# Side-chain substitutions in a minibinder for YtxJ

The target is the bacterial bacillithiol system redox-active protein YtxJ.

Target sequence: MGFLEKLANAFTGVEAPSEEESVWNHVSSEEEIDKILRSSNERKQIVYKHSPSCGVSYFALRNLNDQELLGNPEIDFHLIDVISERAISKSFAERVNVRHESPQIFVLNKGGVIWHDSHNSVTAKNVLSHI

Starting binder sequence: SNPFSDAEMLAVLRANARVIAAKIDALDRDPDLRSSKKKRDLHEELKEDYGVTMDWIAEIERRLAAQ

All structures and outcomes here are computed by a predictive model, and none has been confirmed by experiment.

## The polar face of the second helix

Round 1 changes binder aspartate 41 to isoleucine, and the variant scores far below its parent, the starting design. Either side chain rests against target Arg86, but with isoleucine present, binder Glu44 and Glu45 lose their salt bridges to that arginine. Farther away, binder Val12 loses contact with target Leu7. The aspartate probably helps maintain an acidic environment that holds the arginine in place, which a hydrocarbon cannot do. The parent is kept.

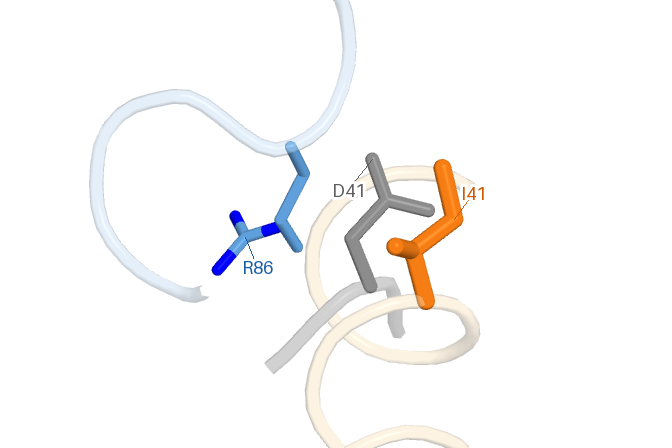
Binder aspartate 41 to isoleucine beside target Arg86, with the old side chain in gray, the new one in orange and the target in blue. Only one of the repeated predictions is pictured each time, with dashes for its possible hydrogen bonds; the text follows the consensus of the predictions, so the two can differ.

In round 2, binder leucine 46 to lysine makes the modelled interaction much weaker. The leucine only grazes target Ser53, yet the lysine variant cannot be placed reliably on the target. So slight a contact does not explain the loss, although a charge may be poorly tolerated in a partly buried position. Leu46 stays.

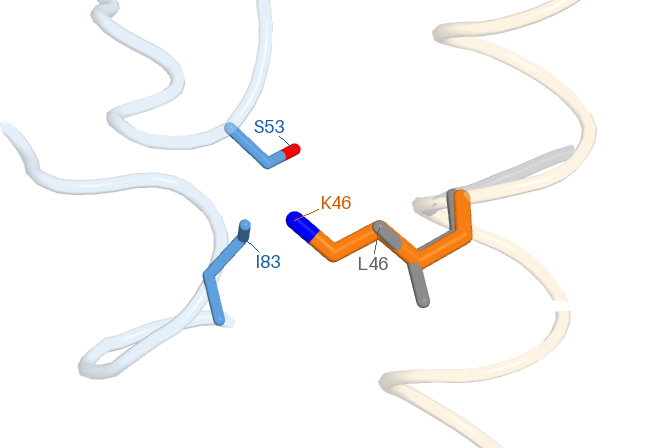
Binder leucine 46 to lysine near target Ser53 and Ile83, with the variant laid onto the parent's pose.

Round 3, binder aspartate 49 to leucine, is computed to be highly unfavorable. In the parent, the aspartate hydrogen bonds to target Ser51 and Ser53 and lies against Cys54 in the same loop, whereas the variant has no dependable docked position. Leucine is similar in size but cannot accept hydrogen bonds, which suggests that this loop needs a polar partner. The substitution is dropped.

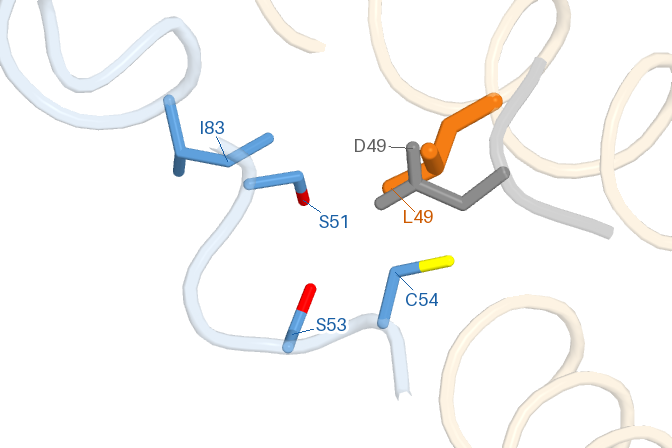
Binder aspartate 49 to leucine, with target Ser51, Ser53, Cys54 and Ile83.

## The nonpolar surface around target Val56 and Phe59

Round 4 takes binder valine 52 to leucine and leaves the score about the same. Both residues pack from the second helix against target Val56 and His119, so there seems to be room for an extra carbon. Elsewhere, binder Asn16 and Val19 gain contacts with target Cys54 and Phe11, respectively, while binder Glu45 loses its salt bridge to target Arg86. These shifts may offset each other or simply matter little. The parent retains valine.

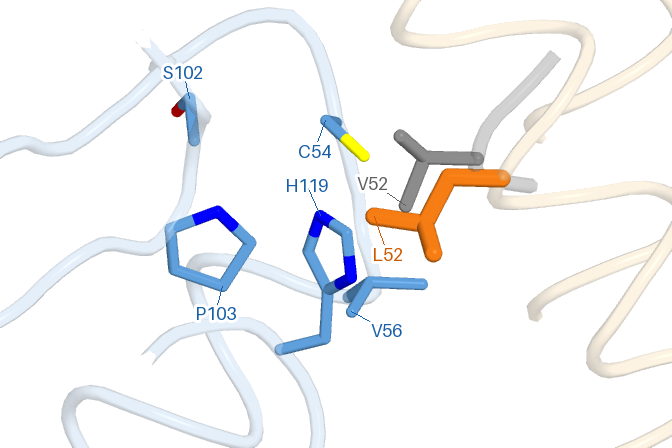
Binder valine 52 to leucine among target Cys54, Val56, Ser102, Pro103 and His119.

With binder valine 12 to alanine, the round 5 variant is expected to be a weaker binder. From the first helix, valine fits against target Leu4, Leu7 and Phe59, while alanine only brushes target Leu7 and Phe11. The shorter side chain probably leaves this hydrophobic patch poorly covered, and it is not adopted.

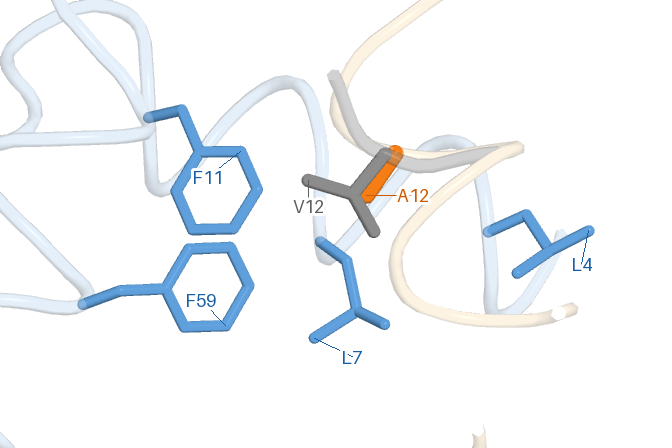
Binder valine 12 to alanine, facing target Leu4, Leu7, Phe11 and Phe59.

Round 6 changes binder tryptophan 56 to serine, and the modelled interaction gets stronger. The tryptophan, on the second helix, lies against target Val56 and Phe59, whereas serine makes only a glancing contact with that valine. Lost packing does not itself explain a gain. One possibility is that the bulky ring crowds the interface and that the helices settle better without it. The Ser56 variant becomes the parent.

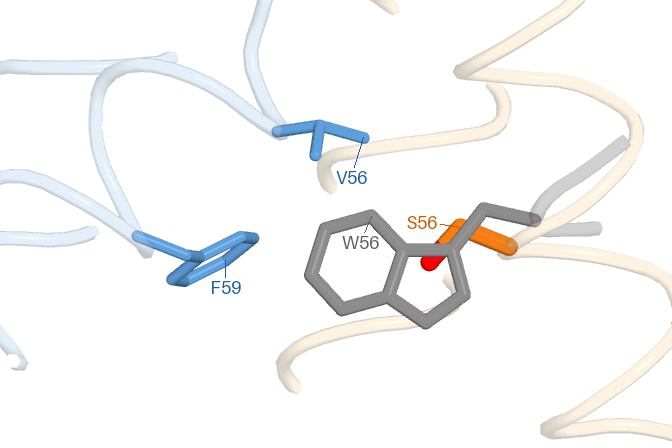
Binder tryptophan 56 to serine, opposite target Val56 and Phe59.

## The first helix and the loop before it

In round 7, binder asparagine 16 to methionine scores far below the new parent. The asparagine touches target Phe11 and Cys54 and hydrogen bonds to the backbone of target Ser53 and Gly55. Methionine contacts the same residues but forms none of those bonds. Covering backbone polar groups without giving them a partner is generally costly, and that is the likely problem here. Asn16 is retained.

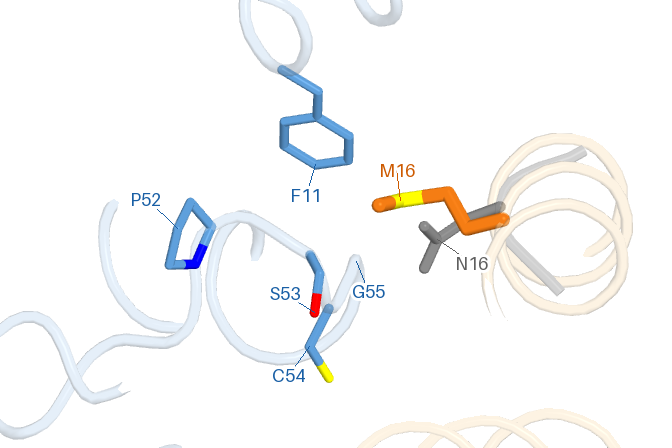
Binder asparagine 16 to methionine, with target Phe11 and the segment from Pro52 to Gly55.

Round 8, binder phenylalanine 4 to tyrosine, is computed to be roughly neutral. From the loop before the first helix, either ring packs against target Phe3 and Leu4. Tyrosine gives up the contact with target Arg62, while the distant binder Asp41 gains a salt bridge to target Arg86. The shared aromatic ring appears to be sufficient, and the parent keeps phenylalanine.

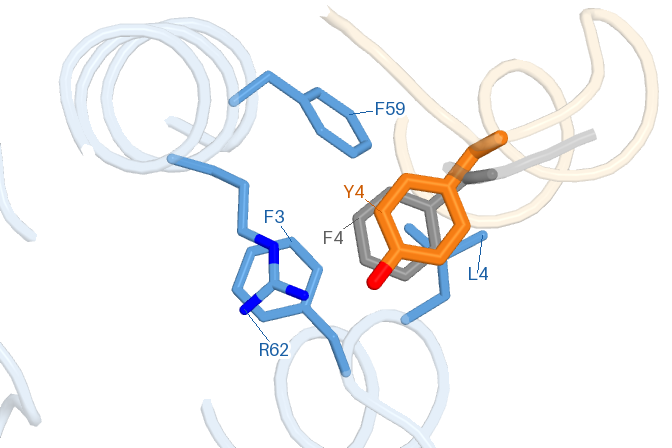
Binder phenylalanine 4 to tyrosine near target Phe3, Leu4, Phe59 and Arg62.

## Contacts across both helices

Round 9 combines binder asparagine 16 to isoleucine with leucine 42 to tyrosine, and the pair is far inferior by the score. No reliable arrangement of the complex emerges. Isoleucine cannot reproduce the asparagine's hydrogen bonds to the target backbone, and tyrosine may be too large where the leucine meets target Ile83. Either could be responsible, and neither is carried forward.

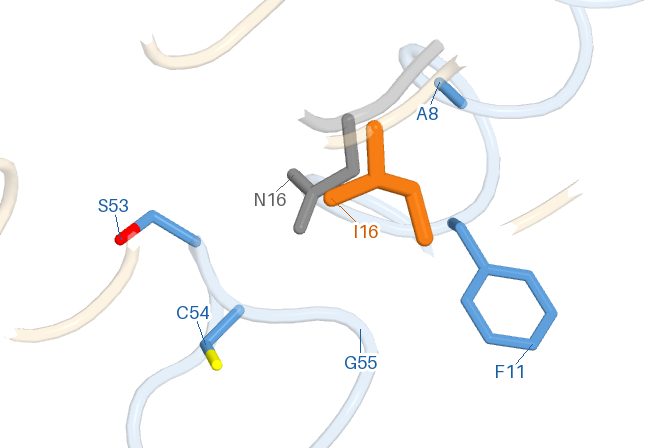
Binder asparagine 16 to isoleucine, with target Ala8, Phe11, Ser53, Cys54 and Gly55.

Round 10 introduces binder leucine 13 to tryptophan and lysine 37 to tryptophan, giving what is expected to be a much weaker binder. In the parent, Leu13 sits against target Gly55 and Phe59, and binder Lys37 lies near the like charge of target Lys90. The variant's placement is uncertain. Any relief of repulsion may be outweighed by the difficulty of fitting the large rings, but the two effects cannot be separated. The parent stands.

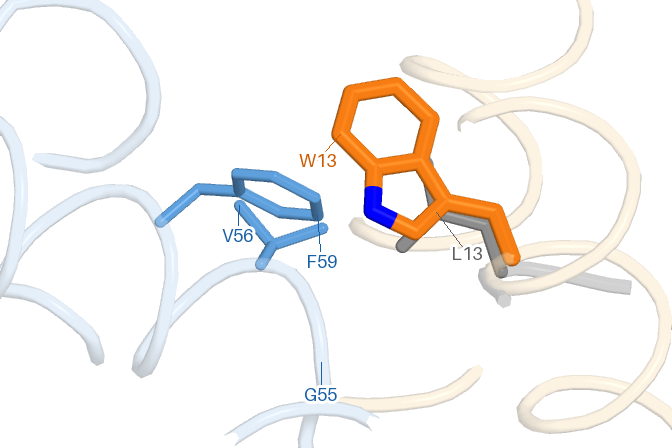
Binder leucine 13 to tryptophan beside target Gly55, Val56 and Phe59.

In round 11, binder valine 12 to methionine scores about level with the parent. Valine here contacts target Leu4, Leu7 and Phe11, and methionine exchanges the Leu4 contact for one with target Phe59. Taken with the alanine result, this suggests that the patch needs enough nonpolar bulk but accepts more than one shape. Valine remains.

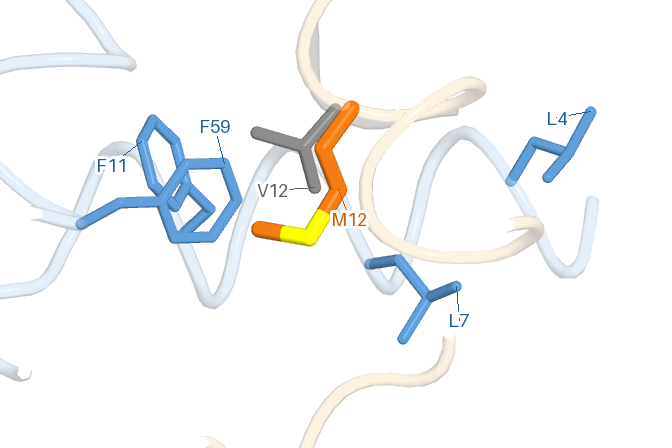
Binder valine 12 to methionine among target Leu4, Leu7, Phe11 and Phe59.

The modelled interaction gets much weaker in round 12, which changes binder glutamate 45 to tyrosine. Glutamate reaches from the second helix across target Val82, Ile83 and His100, making a salt bridge to target Arg86 and a hydrogen bond to the histidine. With tyrosine, the prediction finds no convincing binding position. A rigid ring probably cannot match this combination of slender packing and polar contacts, and the variant is set aside.

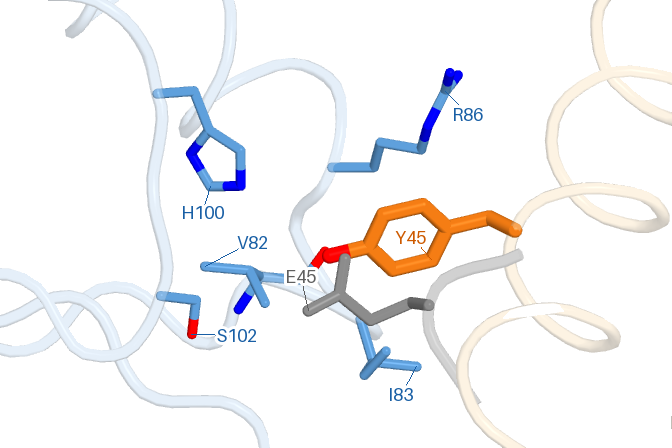
Binder glutamate 45 to tyrosine, with target Val82, Ile83, Arg86, His100 and Ser102.

## The rim near target Ser53

Round 13 pairs binder isoleucine 20 to leucine with lysine 23 to arginine, and the result is computed to be favorable. Both sit on the first helix. Residue 20 only skims target Ser53 before and after. Lys23 has no consistent partner, whereas arginine lightly touches target Phe11, Gly13 and Ser53. Binder Lys37 also no longer lies close to target Lys90. Arginine's reach, leucine's greater helix preference or the reduced repulsion could each contribute, so neither substitution can take the credit alone. Both pass into the new parent.

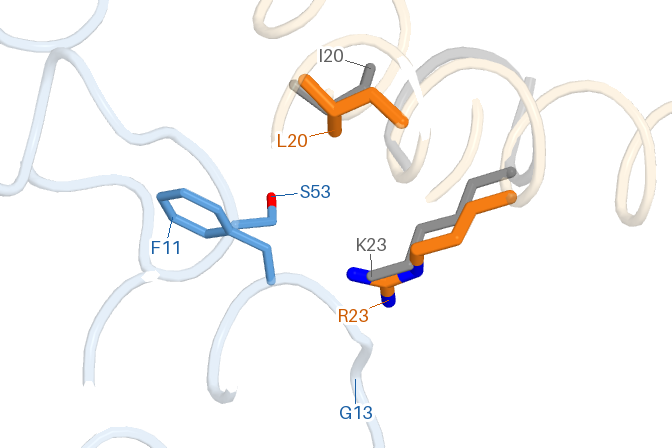
Binder lysine 23 to arginine and isoleucine 20 to leucine, near target Phe11, Gly13 and Ser53.

Round 14, binder leucine 20 to proline with leucine 42 to alanine, scores far below that parent. Proline still skims target Ser53, but alanine retains little of the leucine's packing against target Ile83. Contacts also shift along the first helix and its loop: binder Val12 and Asn16 lose target Phe11, and binder Phe4 trades target Phe3 for Lys6. Proline may distort the helix while alanine leaves a gap, though their shares are unknown. Both are discarded.

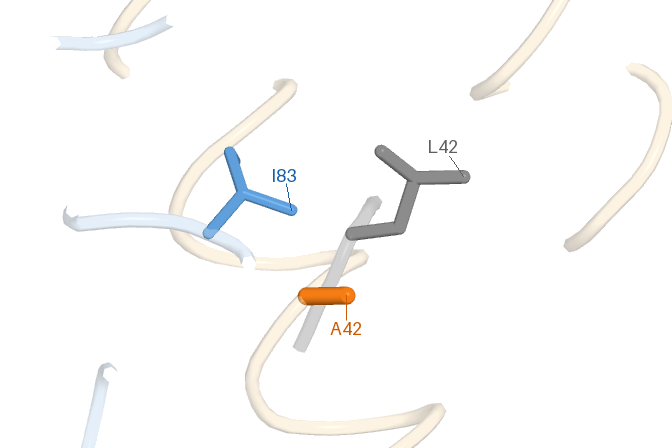
Binder leucine 42 to alanine, opposite target Ile83.

In round 15, binder asparagine 16 to arginine together with arginine 23 to proline is computed to be strongly unfavorable. The parent's hydrogen bonds to the backbone of target Ser53 and Gly55, and its light rim contacts, give way to a complex with no well-defined geometry. Arginine may be too long for the asparagine's site, and proline may disrupt the first helix. The round does not distinguish these causes, and the parent is unchanged.

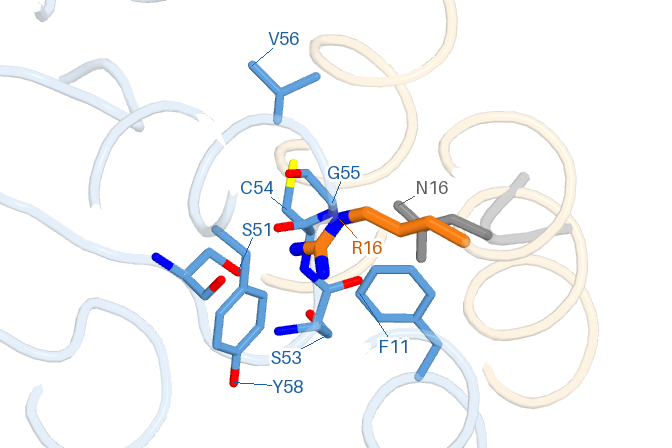
Binder asparagine 16 to arginine, laid onto the parent's pose, with target residues including Phe11, Ser53, Cys54 and Gly55.

## The polar sites and neighboring target Phe11

Round 16 changes binder glutamate 45 to glutamine, and the variant is superior by the score. Glutamine preserves the packing against target Val82 and Ile83 and the hydrogen bond to target His100, while a hydrogen bond replaces the salt bridge to target Arg86. Binder Leu20 now packs against target Ser53, and binder Asp41 gains a salt bridge to target Lys90, although binder Lys37 again approaches that positive charge. Considered alongside tyrosine, this suggests that position 45 depends more on shape and hydrogen bonding than on charge. Gln45 joins the parent.

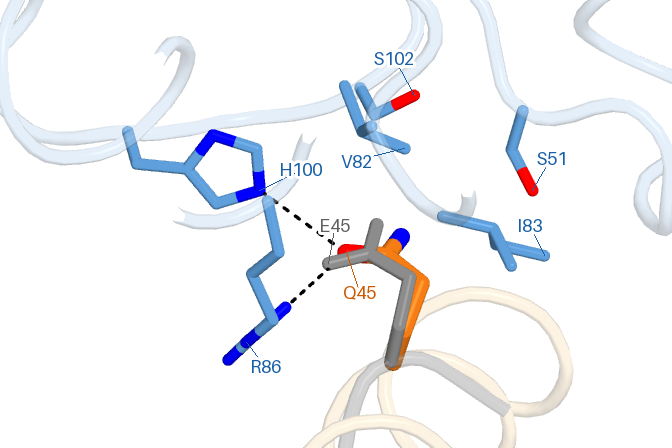
Binder glutamate 45 to glutamine, with target residues including Val82, Ile83, Arg86 and His100.

Round 17, binder asparagine 16 to glutamate, is expected to give a much weaker binder. Glutamate keeps the contact with target Cys54 and the backbone hydrogen bond to target Gly55, but loses the bond to target Ser53 and touches target Leu4 in place of Phe11. Binder Pro3 also leaves target Arg62, and binder Phe4 moves from target Phe3 and Leu4 to Phe11. A longer, charged side chain with no amide to donate a hydrogen bond apparently cannot hold the same arrangement. Asn16 stays.

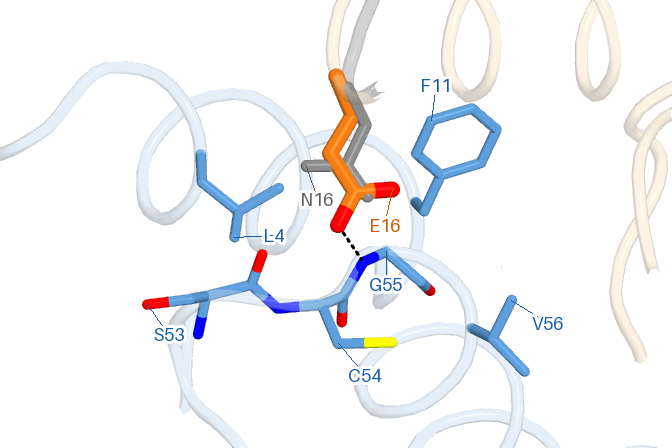
Binder asparagine 16 to glutamate, with target Leu4, Phe11 and the segment from Ser53 to Val56.

In round 18, binder aspartate 49 to asparagine makes the modelled interaction far weaker. In this parent, aspartate hydrogen bonds to target Ser51 and contacts target Cys54. The variant docks differently, with asparagine against target Pro52, Ser53 and Ile83 and bonded to the backbone of that serine. Since leucine also scores poorly here, the site seems to need the carboxylate itself, and similar size or polarity is not enough. Aspartate is kept.

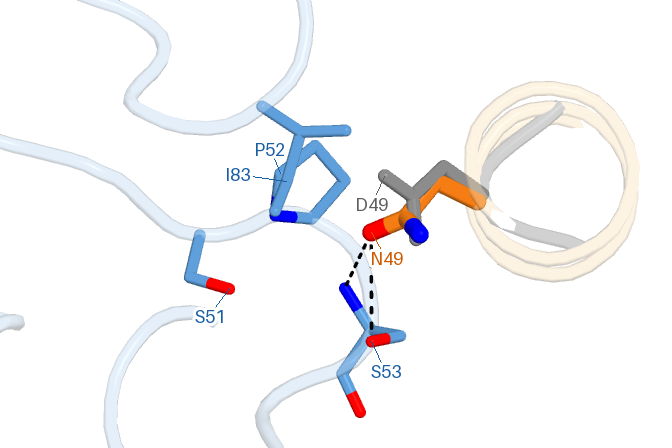
Binder aspartate 49 to asparagine near target Ser51, Pro52, Ser53 and Ile83, with the parent laid onto the variant's pose.

Round 19 takes binder valine 19 to glycine, with essentially no change in the score. Valine rests against target Phe11 from the first helix, whereas glycine has no lasting target contact. Binder Leu20 and Glu44 also lose their packing against target Ser53 and Arg86, respectively. These contacts appear to contribute little, but removing them brings no advantage, so the parent is retained.

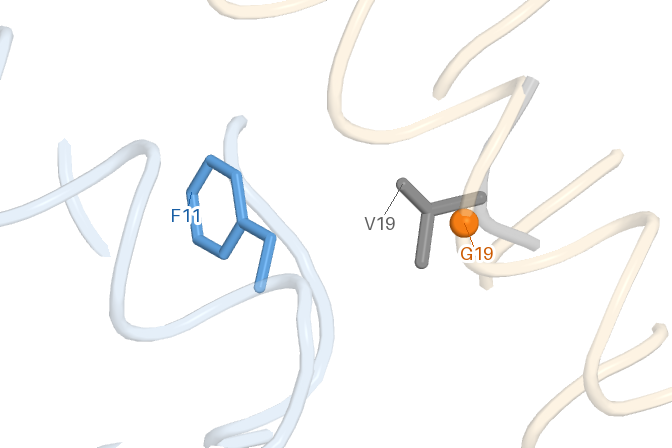
Binder valine 19 to glycine beside target Phe11.

## The whole interface

The best design is the round 16 variant, which carries isoleucine 20 to leucine, lysine 23 to arginine, glutamate 45 to glutamine and tryptophan 56 to serine. It scores far above the starting design, and its interface is predicted with confidence.

Final binder sequence: SNPFSDAEMLAVLRANARVLAARIDALDRDPDLRSSKKKRDLHEQLKEDYGVTMDSIAEIERRLAAQ

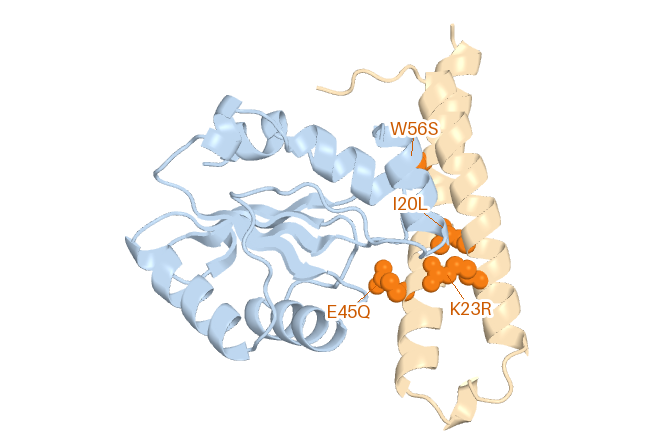
The final complex, with the target in pale blue, the binder in pale orange and the side chains that differ from the start as orange spheres.

The predictions favor a binder that meets the target segment from Ser51 to Gly55 with short, precisely matched polar groups: asparagine at binder position 16 for the backbone, and aspartate at 49 for target Ser51. Every variant that replaces either scores far lower. At binder position 45 they favor a slender hydrogen-bonding residue, glutamine above glutamate, facing target Arg86 and His100, with an acidic Asp41 nearby for target Arg86 and Lys90.

Around these polar sites, the preferred design covers the target's nonpolar surface with an aromatic ring at binder position 4 and a hydrophobic residue larger than alanine at 12. Valine and leucine serve about equally at 52. It retains leucine at 46, and also at 13 and 42, although those two are tested only in paired substitutions. Serine is favored over tryptophan at binder position 56, and Leu20 and Arg23 are favored as a pair.

The changes to avoid, by these predictions, are hydrophobic replacements at binder positions 16, 41 and 49, lysine at 46, an aromatic ring at 45 and probably proline within the first helix. Matching this target's hydrogen bonds and charges appears to matter more than adding bulk.